Antibody variants against ribosomal protein bS16

A tyrosine on a strand of the small ribosomal subunit protein bS16, from Desulforudis audaxviator, marked the site examined here, amid acidic loops and several arginines. The binder was an antibody Fv. Every structure and binding outcome described here came from computation, not from experiment.

Target sequence: MAVKIRLKRMGAKRDPFYRIVVSDARSPRDGRFIEQIGYYDPLEEPARISVDEAKARVWLQQGAQMTETVRSLFKKSGVLERLGAERAEERG

Starting Fv: VH: QVQLVQSGAEVKKPGASVKVSCKGSGYNFYRSRTHWVRQAPGQRLEWIGEIAPKYKFTRYNQKFKGRVTLTVDISASTAYMELSSLRSEDTAVYYCARFPHQGKEPDIWGQGTLVTVSS VL: DVVMTQSPLSLPVTPGEPASISCRSSQSLNSSNQKYPFNWYLQKPGQSPQLLIYGISNRYSGVPDRFSGSGSGTDFTLKISRVEAEDVGVYYCMQRIHHPITFGQGTKVEIK

Predicted starting complex, target first:
């Protein structure tokens, strides 16, 4: 399996946020990643998500797999809908 | 009380670079986003990109990818936009605008910085 | 990119009369999270843009109630119930749902 889009936890213990990153699927969870394509801050009100959709589109077109958490986040935020014409959602 | 103050006008030759600064005050700069937008004479507003200091994240309009770099100096509450390989078409007023920490949309804009590119 | 098309591009008005500006997007701006980051900005002569309406219909702080916004999908409208001399300038619609952020070409409102 080549590449995954996953969350990488950042920030302080009581103020965590996440980078949305592309990494080699064989890389350790805390290992290096290829590229950051967004962020997610669940503690903001409203929760903040930002995705570089041009980058996300390219990686998904090349077969990158979203983790279940990322897929759920992209679905809830509308990112999947905006990208859906170019890539069918796959089982994670 | 909330202010964004930009650096002064610049005159540049084609091929040069320009770096425009935008100092924010009266709000939480670290948790806010700063957007950059330009307006060429007689043209519509054109979004360049945004930077989020807390998340160390930038997004760029693909039109400018490769030529624009957004950075921040958090301790100085200052955002920077650098545009390289300038062309005459880059002559415009460049604005910064804040997207507030707890706001809904970009609301407060800087006064604008005229960048003129001429041979 | 989502193209935002405003109509009319020039709108001469008489003070006291109503005015209406249309903005049409090339793609639907409806969102599954039901937040619609669609805004109207006014750029008065010699000034930077100022936020008037956010989220289609919400007036920004300090904006008079003669300004109202409405719309959905691809069609949006800004209305000024009674135009005043201070309302002259260029009005822009903006969408932030689809990347990149895009603006309409502007509607110049001026006193005739």
């Amino acid at each position: 399996m080549a590449v995954k889009i996953r969350l990488k936890r950042m920030g302080a213990k009581r103020d965590p946020f996440y980078r949305i990153v592309v990494s080699d699927a064989r890389s350790p969870r805390d290992g290096r990643f290829i590229e950051q394509i967004g962020y997610y801050d669940p503690l903001e009100e409203p929760a903040r998500i930002s995705v570089d959709e041009a980058k996300a589109r390219v990686w998904l077109q090349q077969g990158a797999q979203m983790t279940e958490t990322v897929r759920s986040l992209f679905k809830k935020s509308g990112v999947l809908e905006r990208l859906g014409a170019e890539r069918a959602e796959e089982r994670g | 009380q909330v202010q964004l103050v930009q650096s002064g006008a610049e005159v540049k030759k084609p091929g040069a670079s320009v770096k425009v600064s935008c100092k924010g005050s009266g709000y939480n700069f670290y948790r806010s986003r700063t957007h950059w937008v330009r307006q060429a004479p007689g043209q519509r507003l054109e979004w360049i990109g945004e930077i989020a200091p807390k998340y160390k994240f930038t997004r760029y309009n693909q039109k400018f990818k490769g030529r624009v770099t957004l950075t921040v100096d958090i301790s100085a509450s200052t955002a920077y936009m650098e545009l390289s390989s300038l062309r005459s078409e880059d002559t415009a007023v460049y604005y910064c605008a804040r997207f507030p920490h707890q706001g809904k949309e970009p609301d407060i804009w800087g006064q604008g910085t005229l960048v003129t590119v001429s041979s | 990119d989502v193209v935002m098309t405003q109509s009319p591009l020039s709108l001469p008005v008489t003070p006291g009369e109503p005015a209406s500006i249309s903005c049409r997007s090339s793609q639907s701006l409806n969102s599954s999270n039901q937040k619609y980051p669609f805004n109207w900005y006014l750029q008065k002569p010699g000034q930077s843009p100022q936020l008037l309406i956010y989220g289609i219909s919400n007036r920004y702080s300090g904006v008079p109630d003669r300004f109202s916004g409405s719309g959905s999908g691809t069609d949006f409208t800004l209305k000024i119930s009674r135009v005043e001399a201070e309302d002259v300038g260029v009005y822009y619609c903006m969408q932030r749902i689809h990347h990149p952020i895009t603006f309409g070409q502007g509607t110049k409102v001026e006193i005739k």

Numbering is sequential along each chain. Antibody residues are marked heavy or light, and all others belong to the target. Each mutant was made from, and compared with, the best design so far, called the incumbent.

The first mutant, heavy F57M + heavy R59H + light N33Q, came out slightly behind the starting Fv in the prediction. Heavy Met57 lay along the target strand from Gln36 to Tyr39, as phenylalanine had, but no longer reached Asp52. The pose shifted, and heavy Arg31 and heavy Lys54 lost their salt bridges to Asp15, which may have contributed.

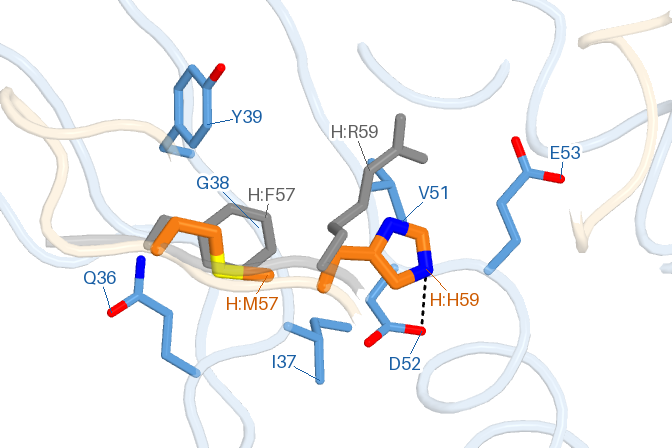
Heavy F57M and heavy R59H near target Tyr39 and Asp52, with old side chains gray, new ones orange and target residues blue. Throughout, dashed lines are the polar contacts of just the one model drawn; a bond that most other predictions lack is treated as absent in the text.

With heavy R59H alone, predicted affinity rose, making this mutant the incumbent. The arginine, in CDR-H2, had hydrogen-bonded to target Ser50 and the Val51 backbone, whereas histidine kept only the packing against Asp52. Those bonds seemed dispensable here, but the contacts did not explain the gain.

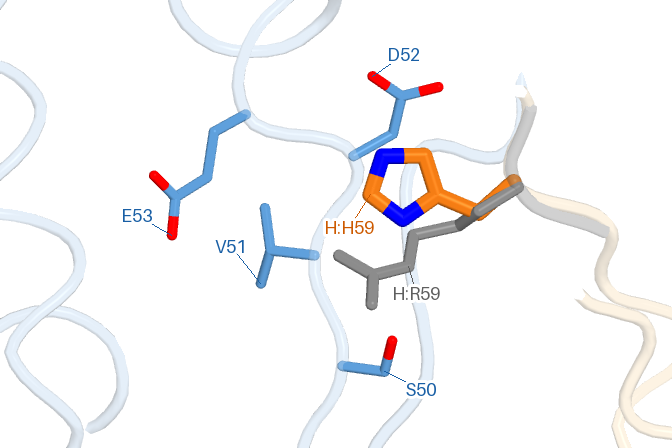
Heavy R59H beside target Ser50, Val51 and Asp52.

Heavy H59R + heavy P100E + light H98Y came out far behind in the prediction. Previously, heavy His59 had rested on Asp52, heavy Pro100 had grazed Arg48, and light His98 had leaned on Arg82. The mutant could not be placed reliably on the target, so its contacts offered no explanation.

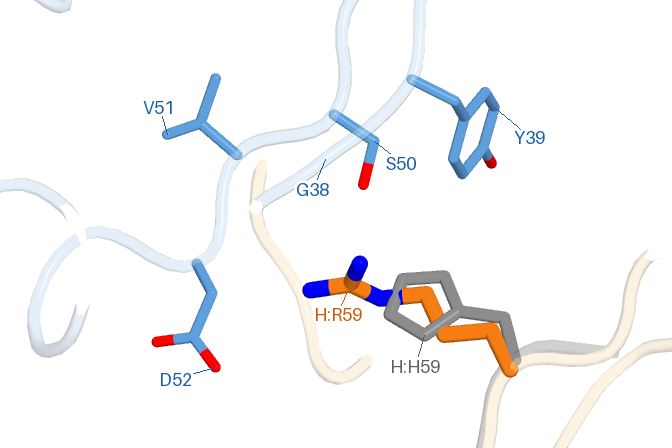
Heavy H59R near target Tyr39 and Asp52, with the old binder laid onto the new pose.

Predicted affinity fell with heavy H59R + heavy P100R + light I97W, though light Trp97 added packing against Gly78 and Arg82. Heavy Arg59 only brushed Ser50 and Val51, and heavy Arg100 found no lasting partner. A positive charge near target Arg48 may have been unwelcome, but that replacement was never tested alone.

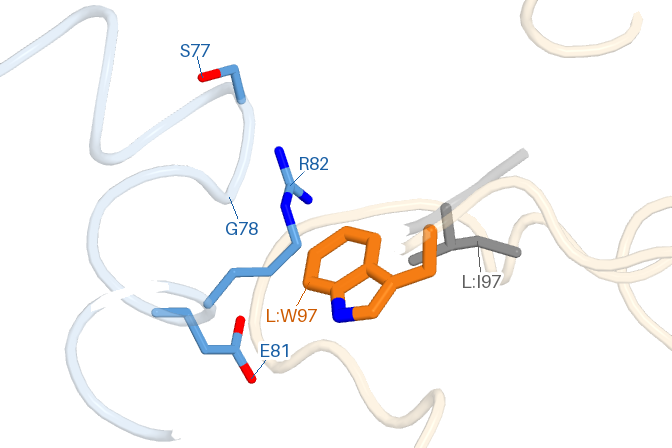
Light I97W beside target Gly78 and Arg82.

For heavy R31K + heavy K56G + light I97L, predicted affinity fell. Heavy Arg31 in CDR-H1 had formed salt bridges with Asp15 and Glu44, and lysine made neither, perhaps for want of arginine's broad, forked tip. Heavy Gly56 removed a like-charge pairing with Arg19, but also the packing there. Either loss could have mattered.

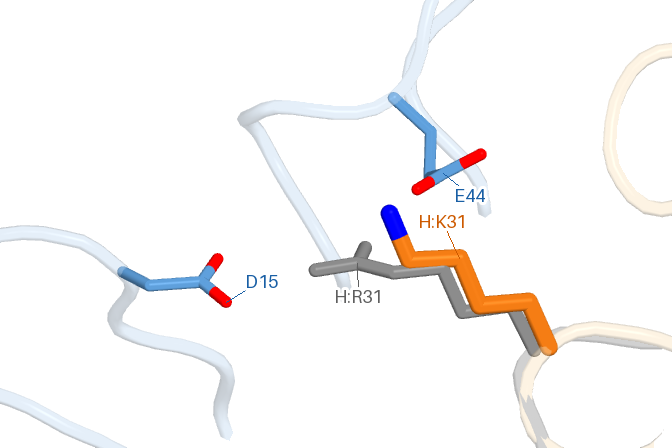
Heavy R31K with target Asp15 and Glu44.

Heavy F57V + heavy Q102S + light H98Y finished far behind in the prediction. Heavy Phe57 had covered Gln36 through Tyr39, a stretch that valine was probably too small to span. With no trustworthy pose for the mutant, that remained a guess.

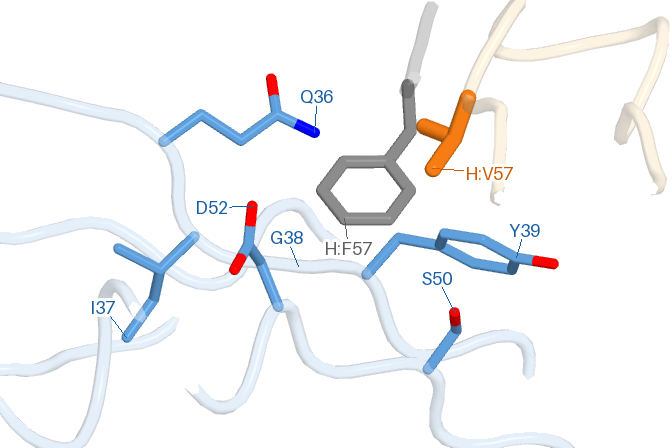
Heavy F57V by the target strand from Gln36 to Tyr39.

Light H98Q left predicted affinity about the same. Glutamine lay against target Arg82 as histidine had, suggesting that this CDR-L3 contact did not need a ring. The incumbent stayed.

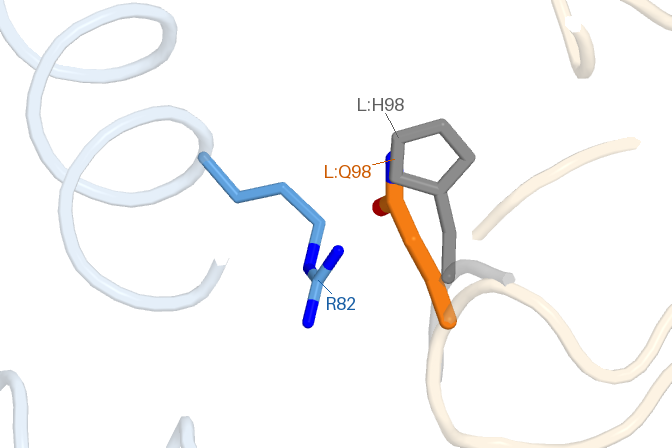
Light H98Q next to target Arg82.

Heavy H59R + heavy H101Y + light I97L came out roughly level in the prediction and was not kept. Heavy Tyr101 retained a backbone hydrogen bond to Arg48 and added packing and a hydrogen bond with Glu44, while heavy Arg59 regained its bonds to Ser50 and Val51. The salt bridges to Asp15 disappeared, possibly offsetting these additions.

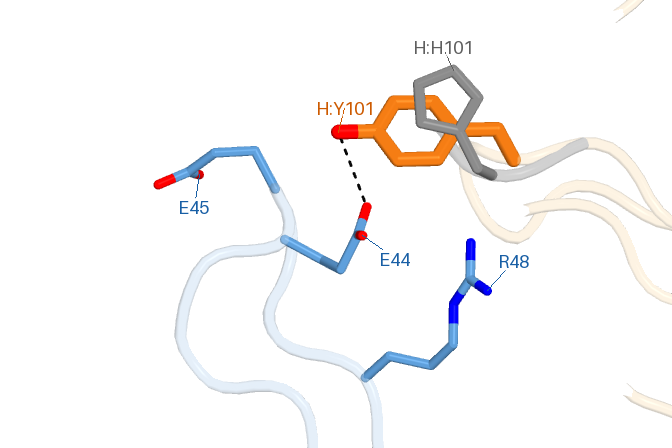
Heavy H101Y near target Glu44, Glu45 and Arg48.

After heavy K54Y, predicted affinity fell. The lysine had paired with both Asp15 and Asp41. Tyrosine still touched Phe17 and hydrogen-bonded to Asp15, but could form no salt bridge, and heavy Arg31 also lost its bridge to Glu44. This acidic patch appeared to prefer a positive charge to a neutral hydrogen-bond donor.

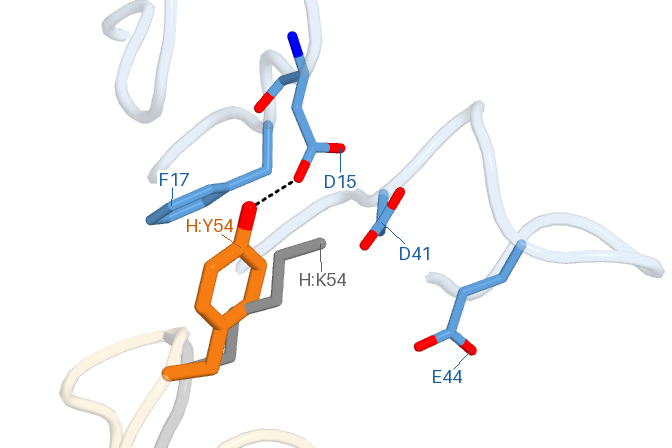
Heavy K54Y among target Asp15, Phe17 and Asp41.

Light H98Y by itself made little difference to predicted affinity and was set aside. Tyrosine preserved the contact with Arg82 and extended to Glu86. It was therefore unlikely to have been the sole cause of the large falls in the earlier mutants that carried it.

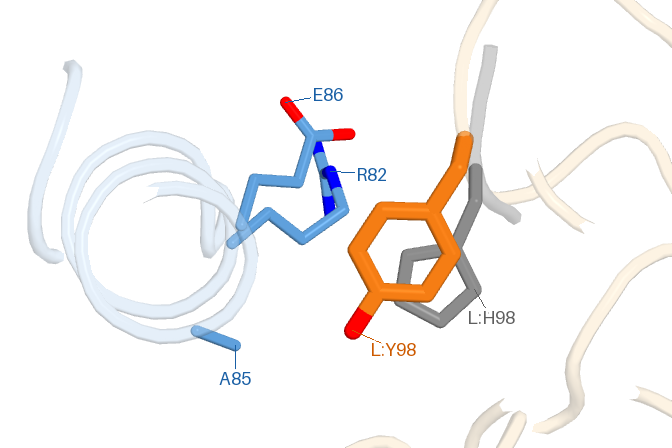
Light H98Y beside target Arg82 and Glu86.

Heavy R33V + heavy H59R + light I97L came out ahead in the prediction, and all three replacements passed into the incumbent. Heavy Arg33 had sat close to target Arg48, and valine removed that like charge while making only glancing contact. Heavy Arg59 bonded to Ser50 and Val51 again, and light Leu97 had no steady partner. Relief of repulsion was a plausible reason, since the other two replacements had only drawn level alongside heavy H101Y, but no mutant isolated it.

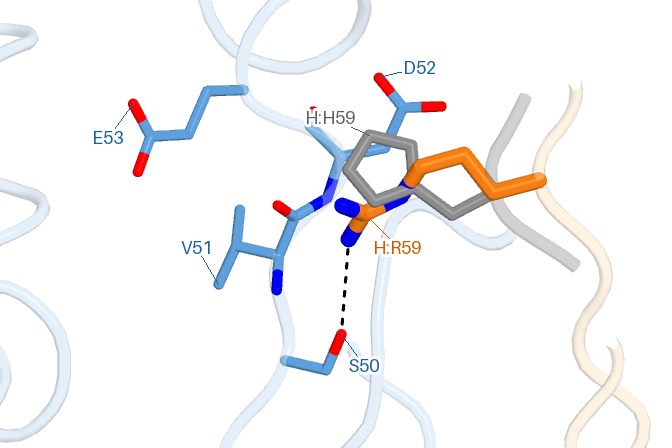
Heavy H59R along target Ser50 to Glu53.

With heavy Y55T + heavy K56S + heavy H101D, predicted affinity fell sharply. Heavy Tyr55 had nestled against Phe17, Tyr39, Asp41 and Arg48 and hydrogen-bonded to Asp41. The shorter threonine kept the aromatic neighbours but lost Asp41 and Arg48, and heavy Ser56 made no stable contact. Heavy Asp101 gained a salt bridge to Arg48, so an attractive new charge pair did not guarantee a better design.

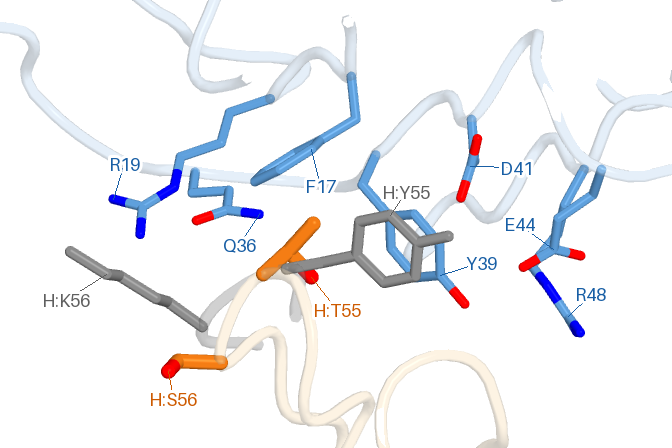
Heavy Y55T and heavy K56S near target Phe17, Arg19, Tyr39 and Asp41.

Heavy Q102N + light N33Y + light H99Q came out far ahead in the prediction and became the incumbent. Light Asn33 had only bonded to the Ser77 backbone, whereas tyrosine lay against Ser77 and Gly78 and hydrogen-bonded to Glu81 and Arg82. Light Gln99 reached the backbone of Val51 and Glu53, where histidine had made no consistent contact. Heavy Asn102 traded packing against Pro46 for a hydrogen bond to the Glu45 backbone. Fuller engagement of the light chain probably helped, though the credit belonged to the set.

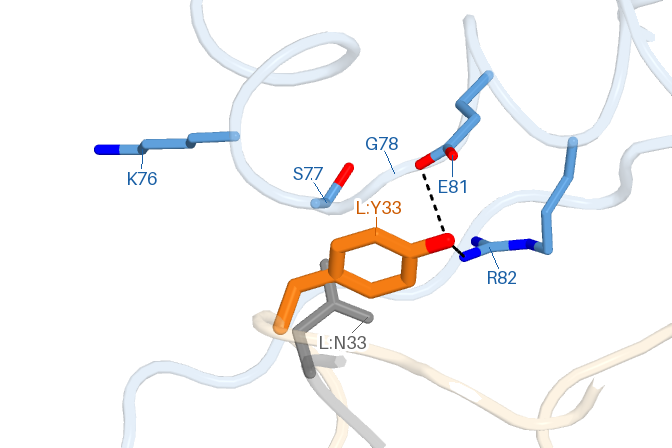
Light N33Y with target Ser77, Gly78, Glu81 and Arg82.

Heavy K56D + heavy H101Y + heavy P106D left predicted affinity essentially unchanged and was not carried forward. Heavy Asp56 turned the like-charge pairing with Arg19 into a salt bridge, heavy Tyr101 bonded to the backbone from Pro46 to Arg48, and heavy Asp106 stayed out of contact. Meanwhile heavy Asn102 lost its bond to Glu45 and light Tyr33 its bond to Glu81, so gains and losses may have cancelled.

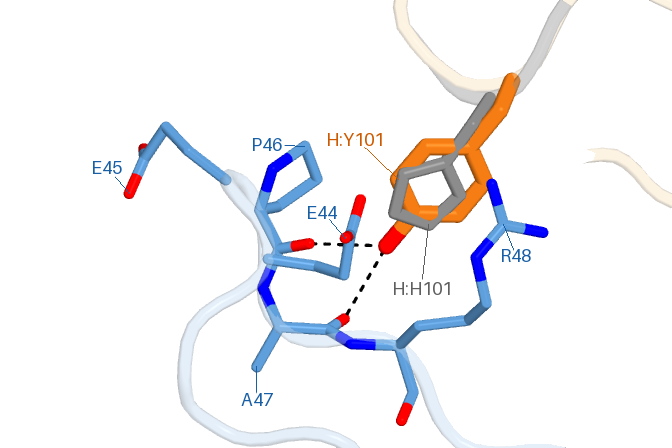
Heavy H101Y beside target Pro46, Ala47 and Arg48.

Heavy E50T + heavy F57I + light Y33T brought a large fall in predicted affinity. Heavy Glu50 had hardly touched the target, and threonine made no steady contact. Heavy Ile57 kept Gln36 and Tyr39 but gave up Ile37, Gly38 and Asp52. Light Thr33 engaged Lys76 and Ser77 but missed Glu81 and Arg82. Losing both aromatic rings was the likely cost, in unknown proportions.

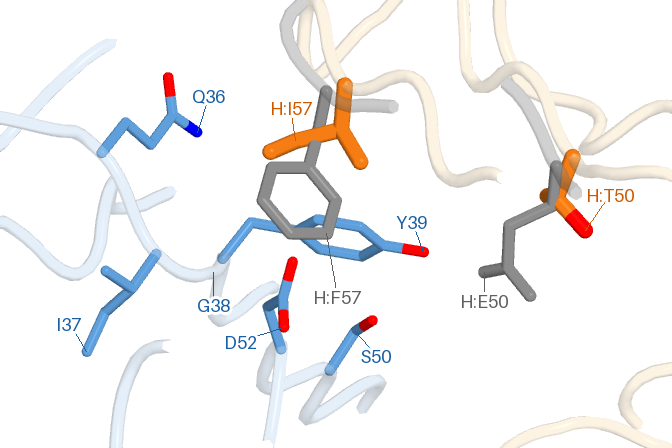
Heavy F57I and heavy E50T near target Gln36 to Tyr39, Ser50 and Asp52.

The best design overall carried heavy R33V + heavy Q102N + light N33Y + light I97L + light H99Q, with heavy position 59 back at its original arginine. It came out far ahead of the starting Fv in the prediction, and its interface was modelled with confidence.

Final Fv: VH: QVQLVQSGAEVKKPGASVKVSCKGSGYNFYRSVTHWVRQAPGQRLEWIGEIAPKYKFTRYNQKFKGRVTLTVDISASTAYMELSSLRSEDTAVYYCARFPHNGKEPDIWGQGTLVTVSS VL: DVVMTQSPLSLPVTPGEPASISCRSSQSLNSSYQKYPFNWYLQKPGQSPQLLIYGISNRYSGVPDRFSGSGSGTDFTLKISRVEAEDVGVYYCMQRLHQPITFGQGTKVEIK

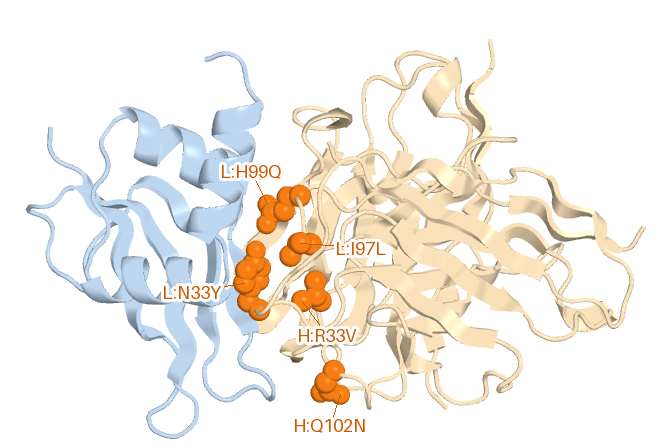
The whole final complex, with the target pale blue, the binder pale orange and side chains that differ from the start as orange spheres.

The predictions favored aromatic side chains at heavy 55 and heavy 57, covering the strands around target Tyr39, with heavy Arg31 and heavy Lys54 supplying positive charge to Asp15, Asp41 and Glu44. They also favored, as a group, light Tyr33 against Glu81 and Arg82 and amides at light 99 and heavy 102 that reached the target backbone. A small neutral residue appeared to suit heavy 33, near Arg48. Light 98 accepted histidine, glutamine or tyrosine, and both histidine and arginine served at heavy 59 in improved designs.

The clearest thing to avoid was trading heavy Lys54 for tyrosine. On the less direct evidence of combined replacements, the predictions also discouraged removing the rings at heavy 55, heavy 57 or light 33, shortening heavy Arg31, and placing positive charge beside target Arg48.